Designing a small binder for eIF4E

How can one small protein satisfy both the edge of a beta strand, which calls for backbone hydrogen bonds, and an oily helical surface with charged residues at its rim? That is the problem posed by this site on eukaryotic translation initiation factor 4E (eIF4E). All structures and outcomes here are computed rather than measured, reflecting how a structure prediction model scores each variant's interface.

Target sequence: MATVEPETTLTPNPPTTEEEKTESNQEIANPEHYIKHPLQNRWLSSNLMPGCDYSLFKDGIEPMWEDEKNKRGGRWLITLNKQQRRSDLDRFWLETLLCLIGESFDDYSDDVCGAVVNVRAKGDKIAIWTTECENREAVTHIGRVYKERLGLPPKIVIGYQSHADTATKSGSTTKNRFVV

Starting binder, 75 residues: LPSEKFHAYKLRVAKILESKLNFEYKLMTPEEVKQAFEDAVKNGDDDFEIILTIHNKDKNRTYKLIATIPVGRNQ

A model of the two together, with the target as the first chain:
Amino acid sequence: MATVEPETTLTPNPPTTEEEKTESNQEIANPEHYIKHPLQNRWLSSNLMPGCDYSLFKDGIEPMWEDEKNKRGGRWLITLNKQQRRSDLDRFWLETLLCLIGESFDDYSDDVCGAVVNVRAKGDKIAIWTTECENREAVTHIGRVYKERLGLPPKIVIGYQSHADTATKSGSTTKNRFVV
Amino acid sequence: LPSEKFHAYKLRVAKILESKLNFEYKLMTPEEVKQAFEDAVKNGDDDFEIILTIHNKDKNRTYKLIATIPVGRNQ
Repeated sequence: MATVEPETTLTPNPPTTEEEKTESNQEIANPEHYIKHPLQNRWLSSNLMPGCDYSLFKDGIEPMWEDEKNKRGGRWLITLNKQQRRSDLDRFWLETLLCLIGESFDDYSDDVCGAVVNVRAKGDKIAIWTTECENREAVTHIGRVYKERLGLPPKIVIGYQSHADTATKSGSTTKNRFVV
Repeated sequence: LPSEKFHAYKLRVAKILESKLNFEYKLMTPEEVKQAFEDAVKNGDDDFEIILTIHNKDKNRTYKLIATIPVGRNQ
């Protein structure tokens, strides 16, 4: 569970999965590749090596849950199975970028902090982070709009989890504060 | 791996964002990326960051898109 109190201080999402670190010692993130081709790797989430992340955050907000703007908030979490990596990951991430940069949540866009995509061998994740999990109207509006923008059918349910709850849970799925 | 196809796709995604939003962005140069990697190694950091700064001109708001890349043993 990526929900334990992160021992790390500074990652877009806590990078606590040890199996991916071991597997990628040979192949993870060749820095020379990113040095020589920085533009090619900034937009496509599917080209990240397992263990790498993109995050998009408003300037002034650190991409970690401990940031003052994040610590009382949470995230709408999208989990992708392995088949969806090729079919959905890039289009979902592009849509997520458009929603955030375009400020597509009406009056509640001020509640958005950022978004993160985690590329992992076990399955990929995308999330939009909001600043205050108690702002029910903002959170539910953001989730509803986001689900619609991703084109998810009504039968698919996505959940919102507070960062604080995620940080205090161990070995189990964090409960959803909201679903849409 | 079809690197040429992925490179062309990456450029198209950036152009799509520019065409749909009134925004501008600033990329790190290759030299800046190399310096970020070297700094991370010198400081003993586990990761280094590649940053794209994005400004939405209509809303006057700035975002940072960050790729976090491990400083691995394979260099």

Each variant is compared with the baseline, the best design so far, and a change is carried forward only if it ranks higher.

What happens with Y63T, on the binder's third strand? The tyrosine lies against target L56, F57, K58, L100 and I101, and hydrogen bonds to E103 and the backbone of L100. Computed binding goes down. Threonine keeps the contacts with target L56, F57 and K58 but loses the rest, probably because it is too short to reach across to the helix.

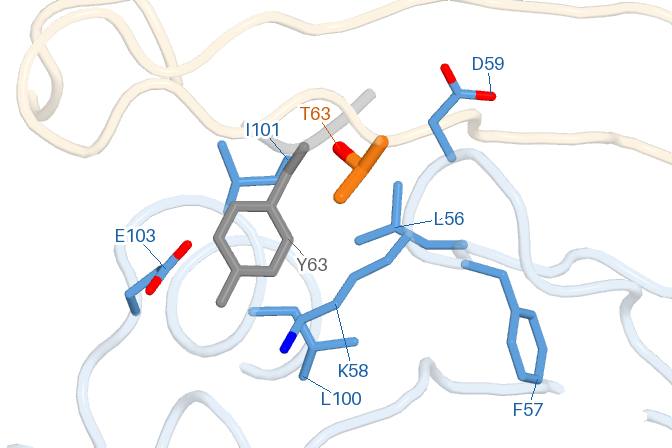
Y63T, with the old side chain gray, the new one orange, and target residues including L56, L100, I101 and E103 blue. Here and below, any dashes link polar atoms that lie close in one sampled model; some don't hold up in repeat predictions, and the text doesn't count them.

Further along that strand, I69 touches target Y34. How does I69F fare? It is predicted to be neutral. The binder shifts and the ring meets target C52 as well as Y34, so an added contact need not mean a higher rank.

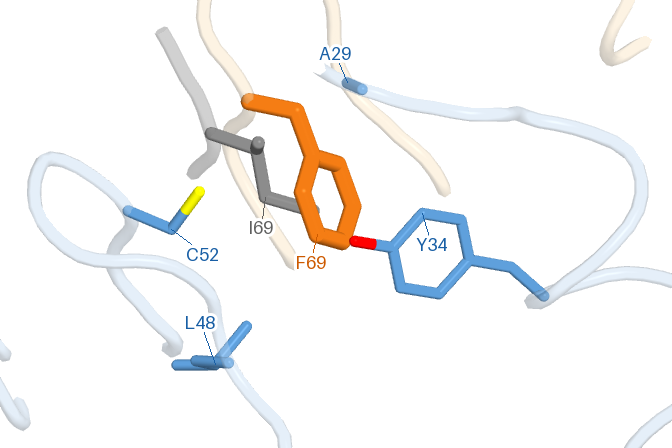
I69F near target A29, Y34, L48 and C52, with the old binder overlaid on the new pose.

What about K59R, where a binder loop rests on target E103? Predicted affinity stays about level. Arginine adds a salt bridge to that glutamate, but the pairing may barely repay the cost of pulling both charges out of water.

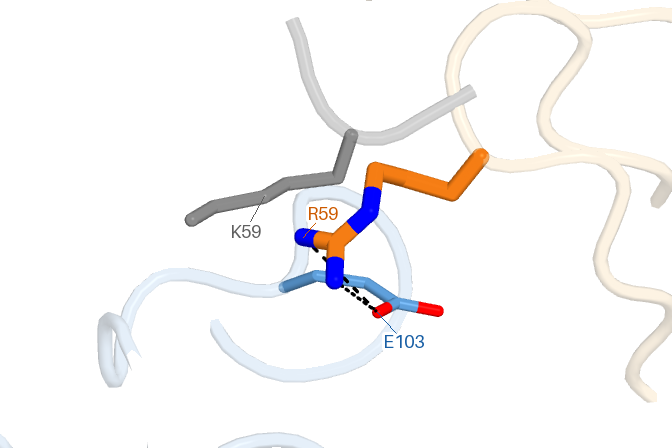
K59R beside target E103.

Binder T68 forms a backbone hydrogen bond with target D53. Does T68M matter? Computed binding hardly moves. Methionine keeps the bond and leans on the aspartate, suggesting that the main chain does the work here.

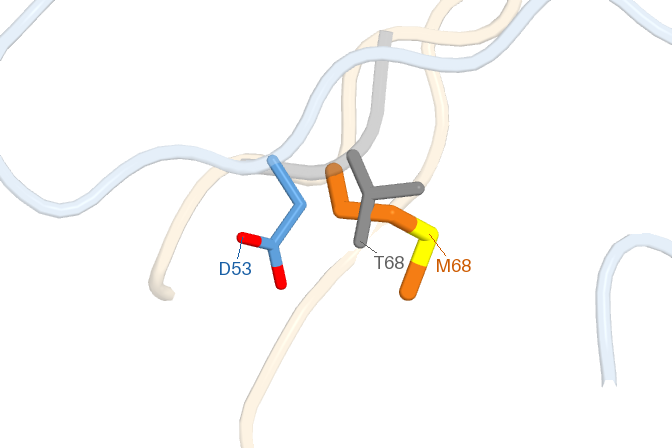
T68M beside target D53, with the old binder overlaid on the new pose.

Binder I66 likewise pairs its backbone with target S55. What does the polar change I66Q do? The two designs are about equal by the score. The hydrogen bond survives, and it presumably cares little which of these side chains is attached.

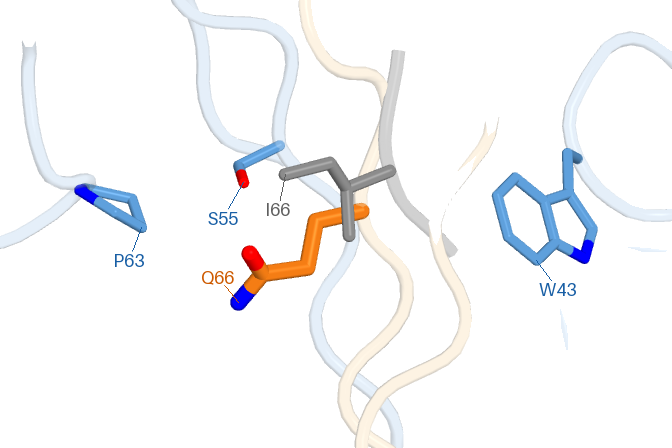
I66Q with target W43, S55 and P63.

Binder K64 pairs its backbone with target F57 and forms a salt bridge with target D59. What follows from K64I? Predicted affinity is higher, and this variant becomes the baseline. Isoleucine keeps the backbone bond and rests against the aspartate. The binder also resettles, with its K10 leaving target N41 and L44, and its L52 leaving target W43. Beta-branched residues favor strands, so a steadier strand may outweigh the lost salt bridge.

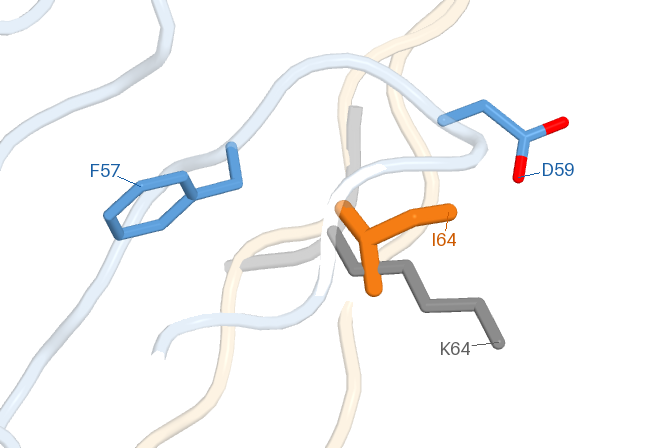
K64I with target F57 and D59, the old binder overlaid on the new pose.

On the binder's first helix, L11 has no lasting contact with the target. Does L11K register? The change is predicted to be neutral. Lysine finds no partner on the target either, and probably faces water.

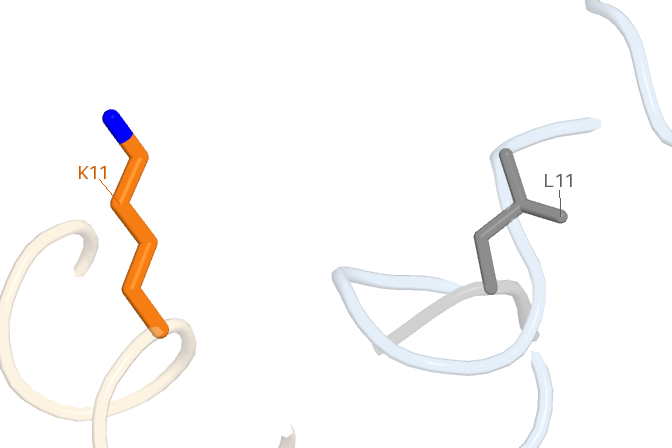
L11K, with the old binder overlaid on the new pose and no target residue near enough to draw.

Back on the third strand, L65 sits against target L56. What of L65T? The variant is inferior by the score. Threonine still touches that leucine, so the contacts alone do not explain the drop. A smaller, polar side chain may fill this oily space poorly, despite its preference for strands.

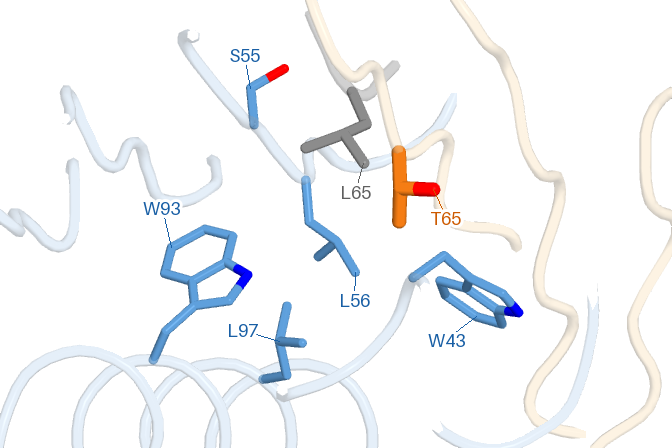
L65T among target W43, S55, L56, W93 and L97.

In the baseline, binder K10 no longer touches the target consistently. What does K10L bring? Computed binding goes up, and the change is kept alongside K64I. The pose adjusts, yet leucine makes no persistent contact, leaving the cause uncertain. Removing a charge from this face of the helix may help, as may stabilizing the helix itself.

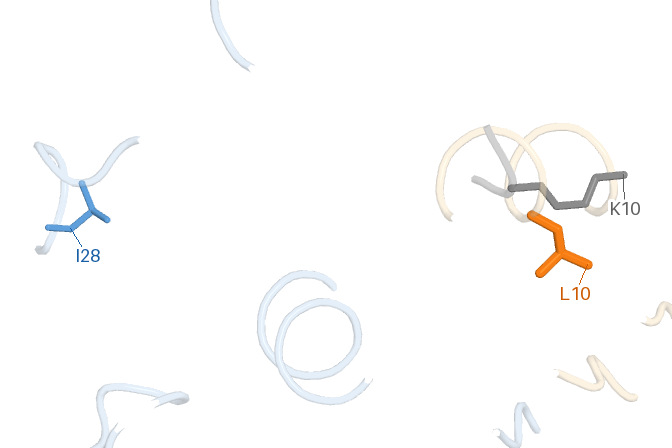
K10L with target I28.

Binder T68 still shares a backbone hydrogen bond with the acidic target D53. How does a positive charge, T68K, do there? Predicted affinity is essentially unchanged. Lysine keeps the bond and lies along the aspartate without forming a salt bridge. As with methionine, the side chain seems secondary.

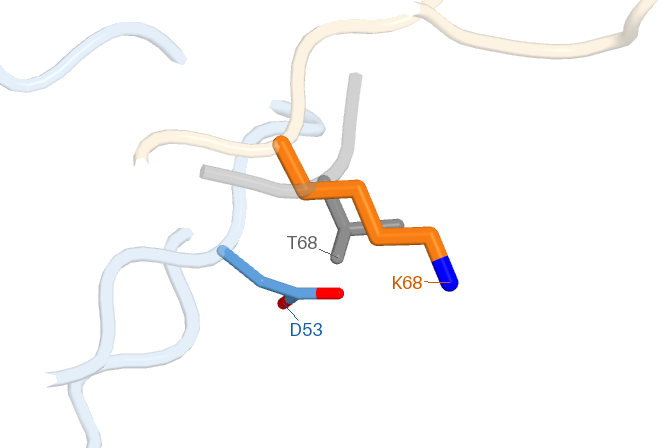
T68K beside target D53.

R73, in the binder's tail, has no regular partner on the target. What is the effect of R73S? Computed binding holds steady. Serine is just as unattached, which suggests that the arginine's charge neither helps nor hinders much.

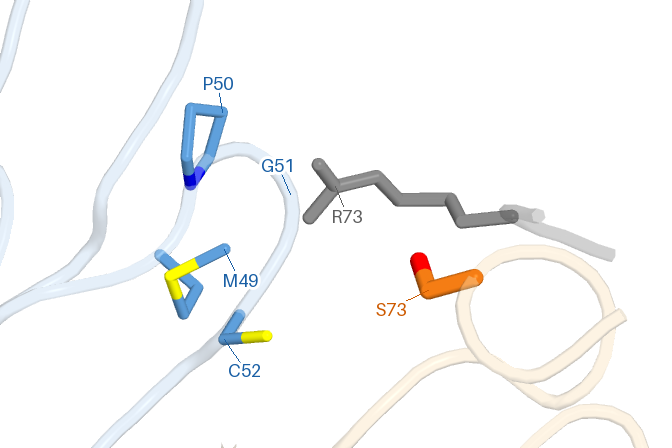
R73S near target M49, P50, G51 and C52.

Binder A67 sets its methyl group against target Y54. What happens with the much larger side chain of A67W? The change is predicted to be deleterious. Tryptophan touches target M49, C52 and Y54 and hydrogen bonds to the tyrosine, but binder F6 loses target C52, and binder Y9 loses target N47 and L48. The bulky ring apparently gains its contacts by displacing the first helix.

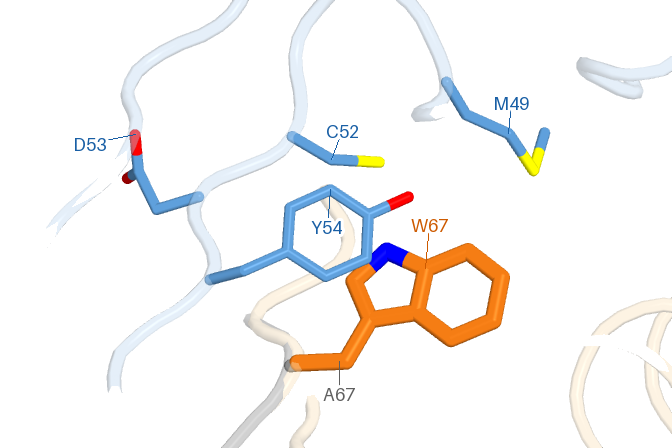
A67W with target M49, C52, D53 and Y54, the old binder overlaid on the new pose.

Suppose the binder's unattached R73 becomes hydrophobic. How does R73L rank? It is superior by the score and joins the baseline. Leucine grazes target M49, P50 and C52. As the binder moves, its L10 reaches target Y54, while its Y9 gives up a hydrogen bond to target W93. Since serine also removes the charge and gains nothing, the benefit likely comes from leucine's nonpolar surface or the accompanying shift.

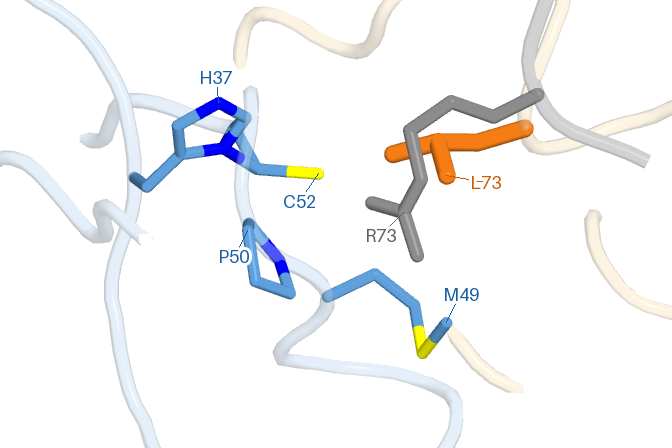
R73L near target H37, M49, P50 and C52, with the old binder overlaid on the new pose.

On the binder's second strand, N56 hydrogen bonds to the backbone of target I101. What does N56S do? Predicted affinity is about the same. Serine only brushes that isoleucine, while binder L17 picks up target L97. The hydrogen bond is either worth little or offset by the new packing.

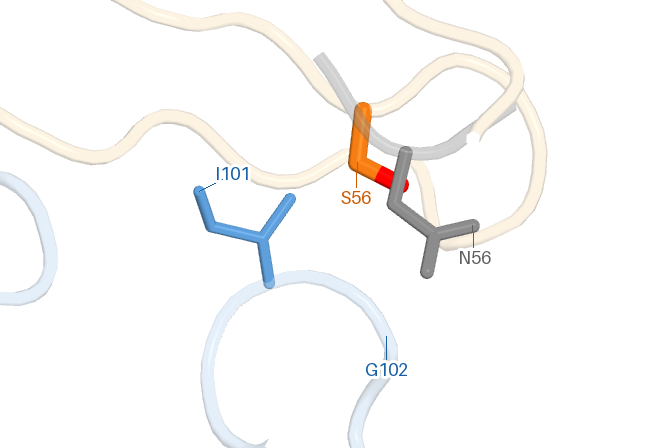
N56S beside target I101 and G102.

Early in the binder's first helix, F6 contacts target C52. Which way does F6V go? Computed binding goes up, and the baseline takes on the change. Valine settles against target M49 and Y54, and binder P2 also reaches target M49. The smaller side chain plausibly lets this end of the helix fit more closely.

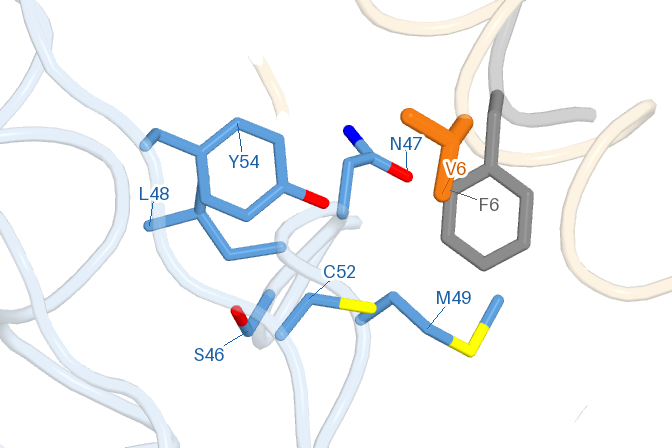
F6V among target S46, N47, L48, M49, C52 and Y54.

Binder N56 retains its hydrogen bond to the backbone of target I101. What if a ring replaces it, in N56F? The change is predicted to be neutral. Phenylalanine lies on that isoleucine and binder R61 now bonds to its backbone, but binder L21, I54 and K59 lose their contacts with target G102, I101 and E103, respectively. As with serine, gains and losses seem to cancel.

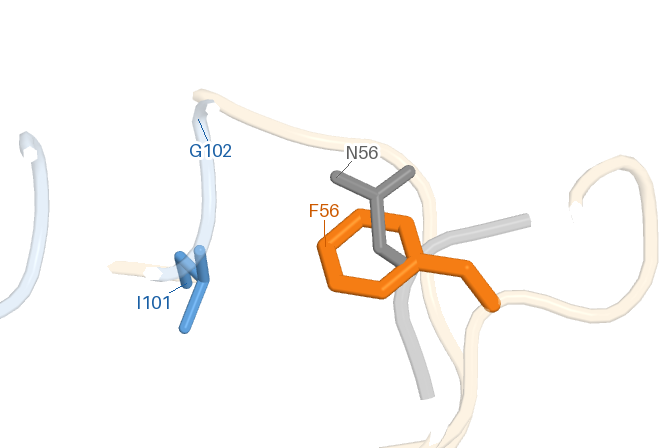
N56F beside target I101 and G102.

Binder L10 now makes only glancing contact with target Y54. What comes of L10R? Predicted affinity is far lower. Arginine finds no stable partner, and binder L65 loses target L97. These small differences hardly account for so large a fall, but both lysine and arginine rank below leucine here, suggesting that a positive charge is costly beside this largely nonpolar surface.

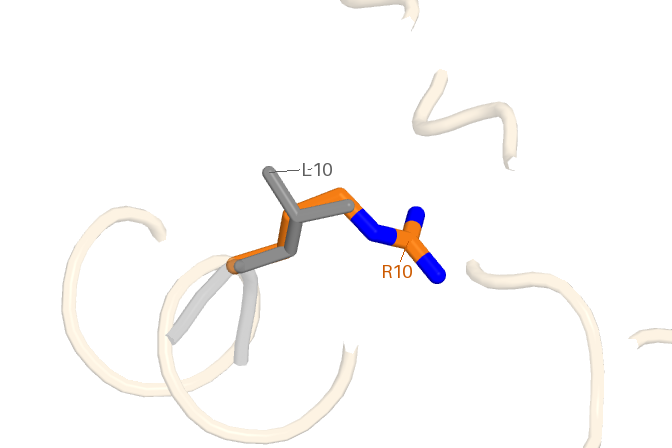
L10R, with the old binder overlaid on the new pose and no target residue near enough to draw.

The best design of the series carries F6V, K10L, K64I and R73L. Its computed binding is far above that of the start, and its interface is predicted with confidence.

Final sequence: LPSEKVHAYLLRVAKILESKLNFEYKLMTPEEVKQAFEDAVKNGDDDFEIILTIHNKDKNRTYILIATIPVGLNQ

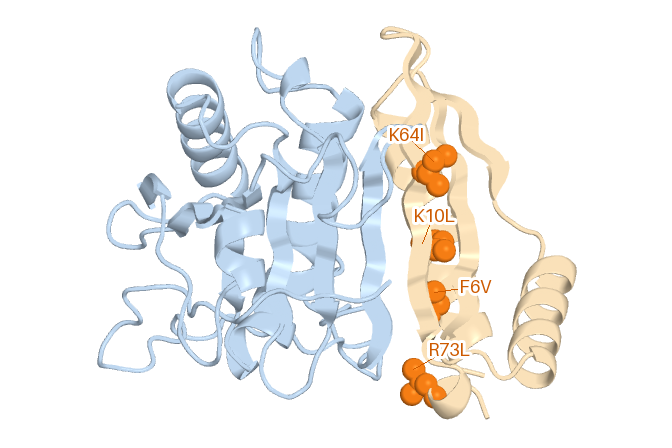
The final complex, with the target pale blue, the binder pale orange and the side chains that differ from the start as orange spheres.

So what does this target want? The predictions favor a binder strand whose positions 62, 64, 66 and 68 pair through the backbone with target D59, F57, S55 and D53. Positions 66 and 68 tolerate the side chains tried, while 64 does better with isoleucine than with a salt-bridging lysine. The intervening binder positions appear choosier: a tyrosine at 63 to reach target L100, I101 and E103, a hydrophobic leucine at 65 against target L56 and L97, and a small residue at 67 over target Y54.

Around that strand, the predictions favor modest nonpolar side chains near the target stretch from M49 to Y54, namely valine at binder position 6 and leucine at 10 and 73. Binder I16, L17 and L21 cover the target's oily helix, and binder R61 pairs with target E103 and D110, although no variant tests these positions. The changes tried at binder 11, 56, 59 and 69 make little computed difference. What the predictions disfavor is a short polar residue at 63 or 65, a bulky ring at 6 or 67, and above all a positive charge at 10.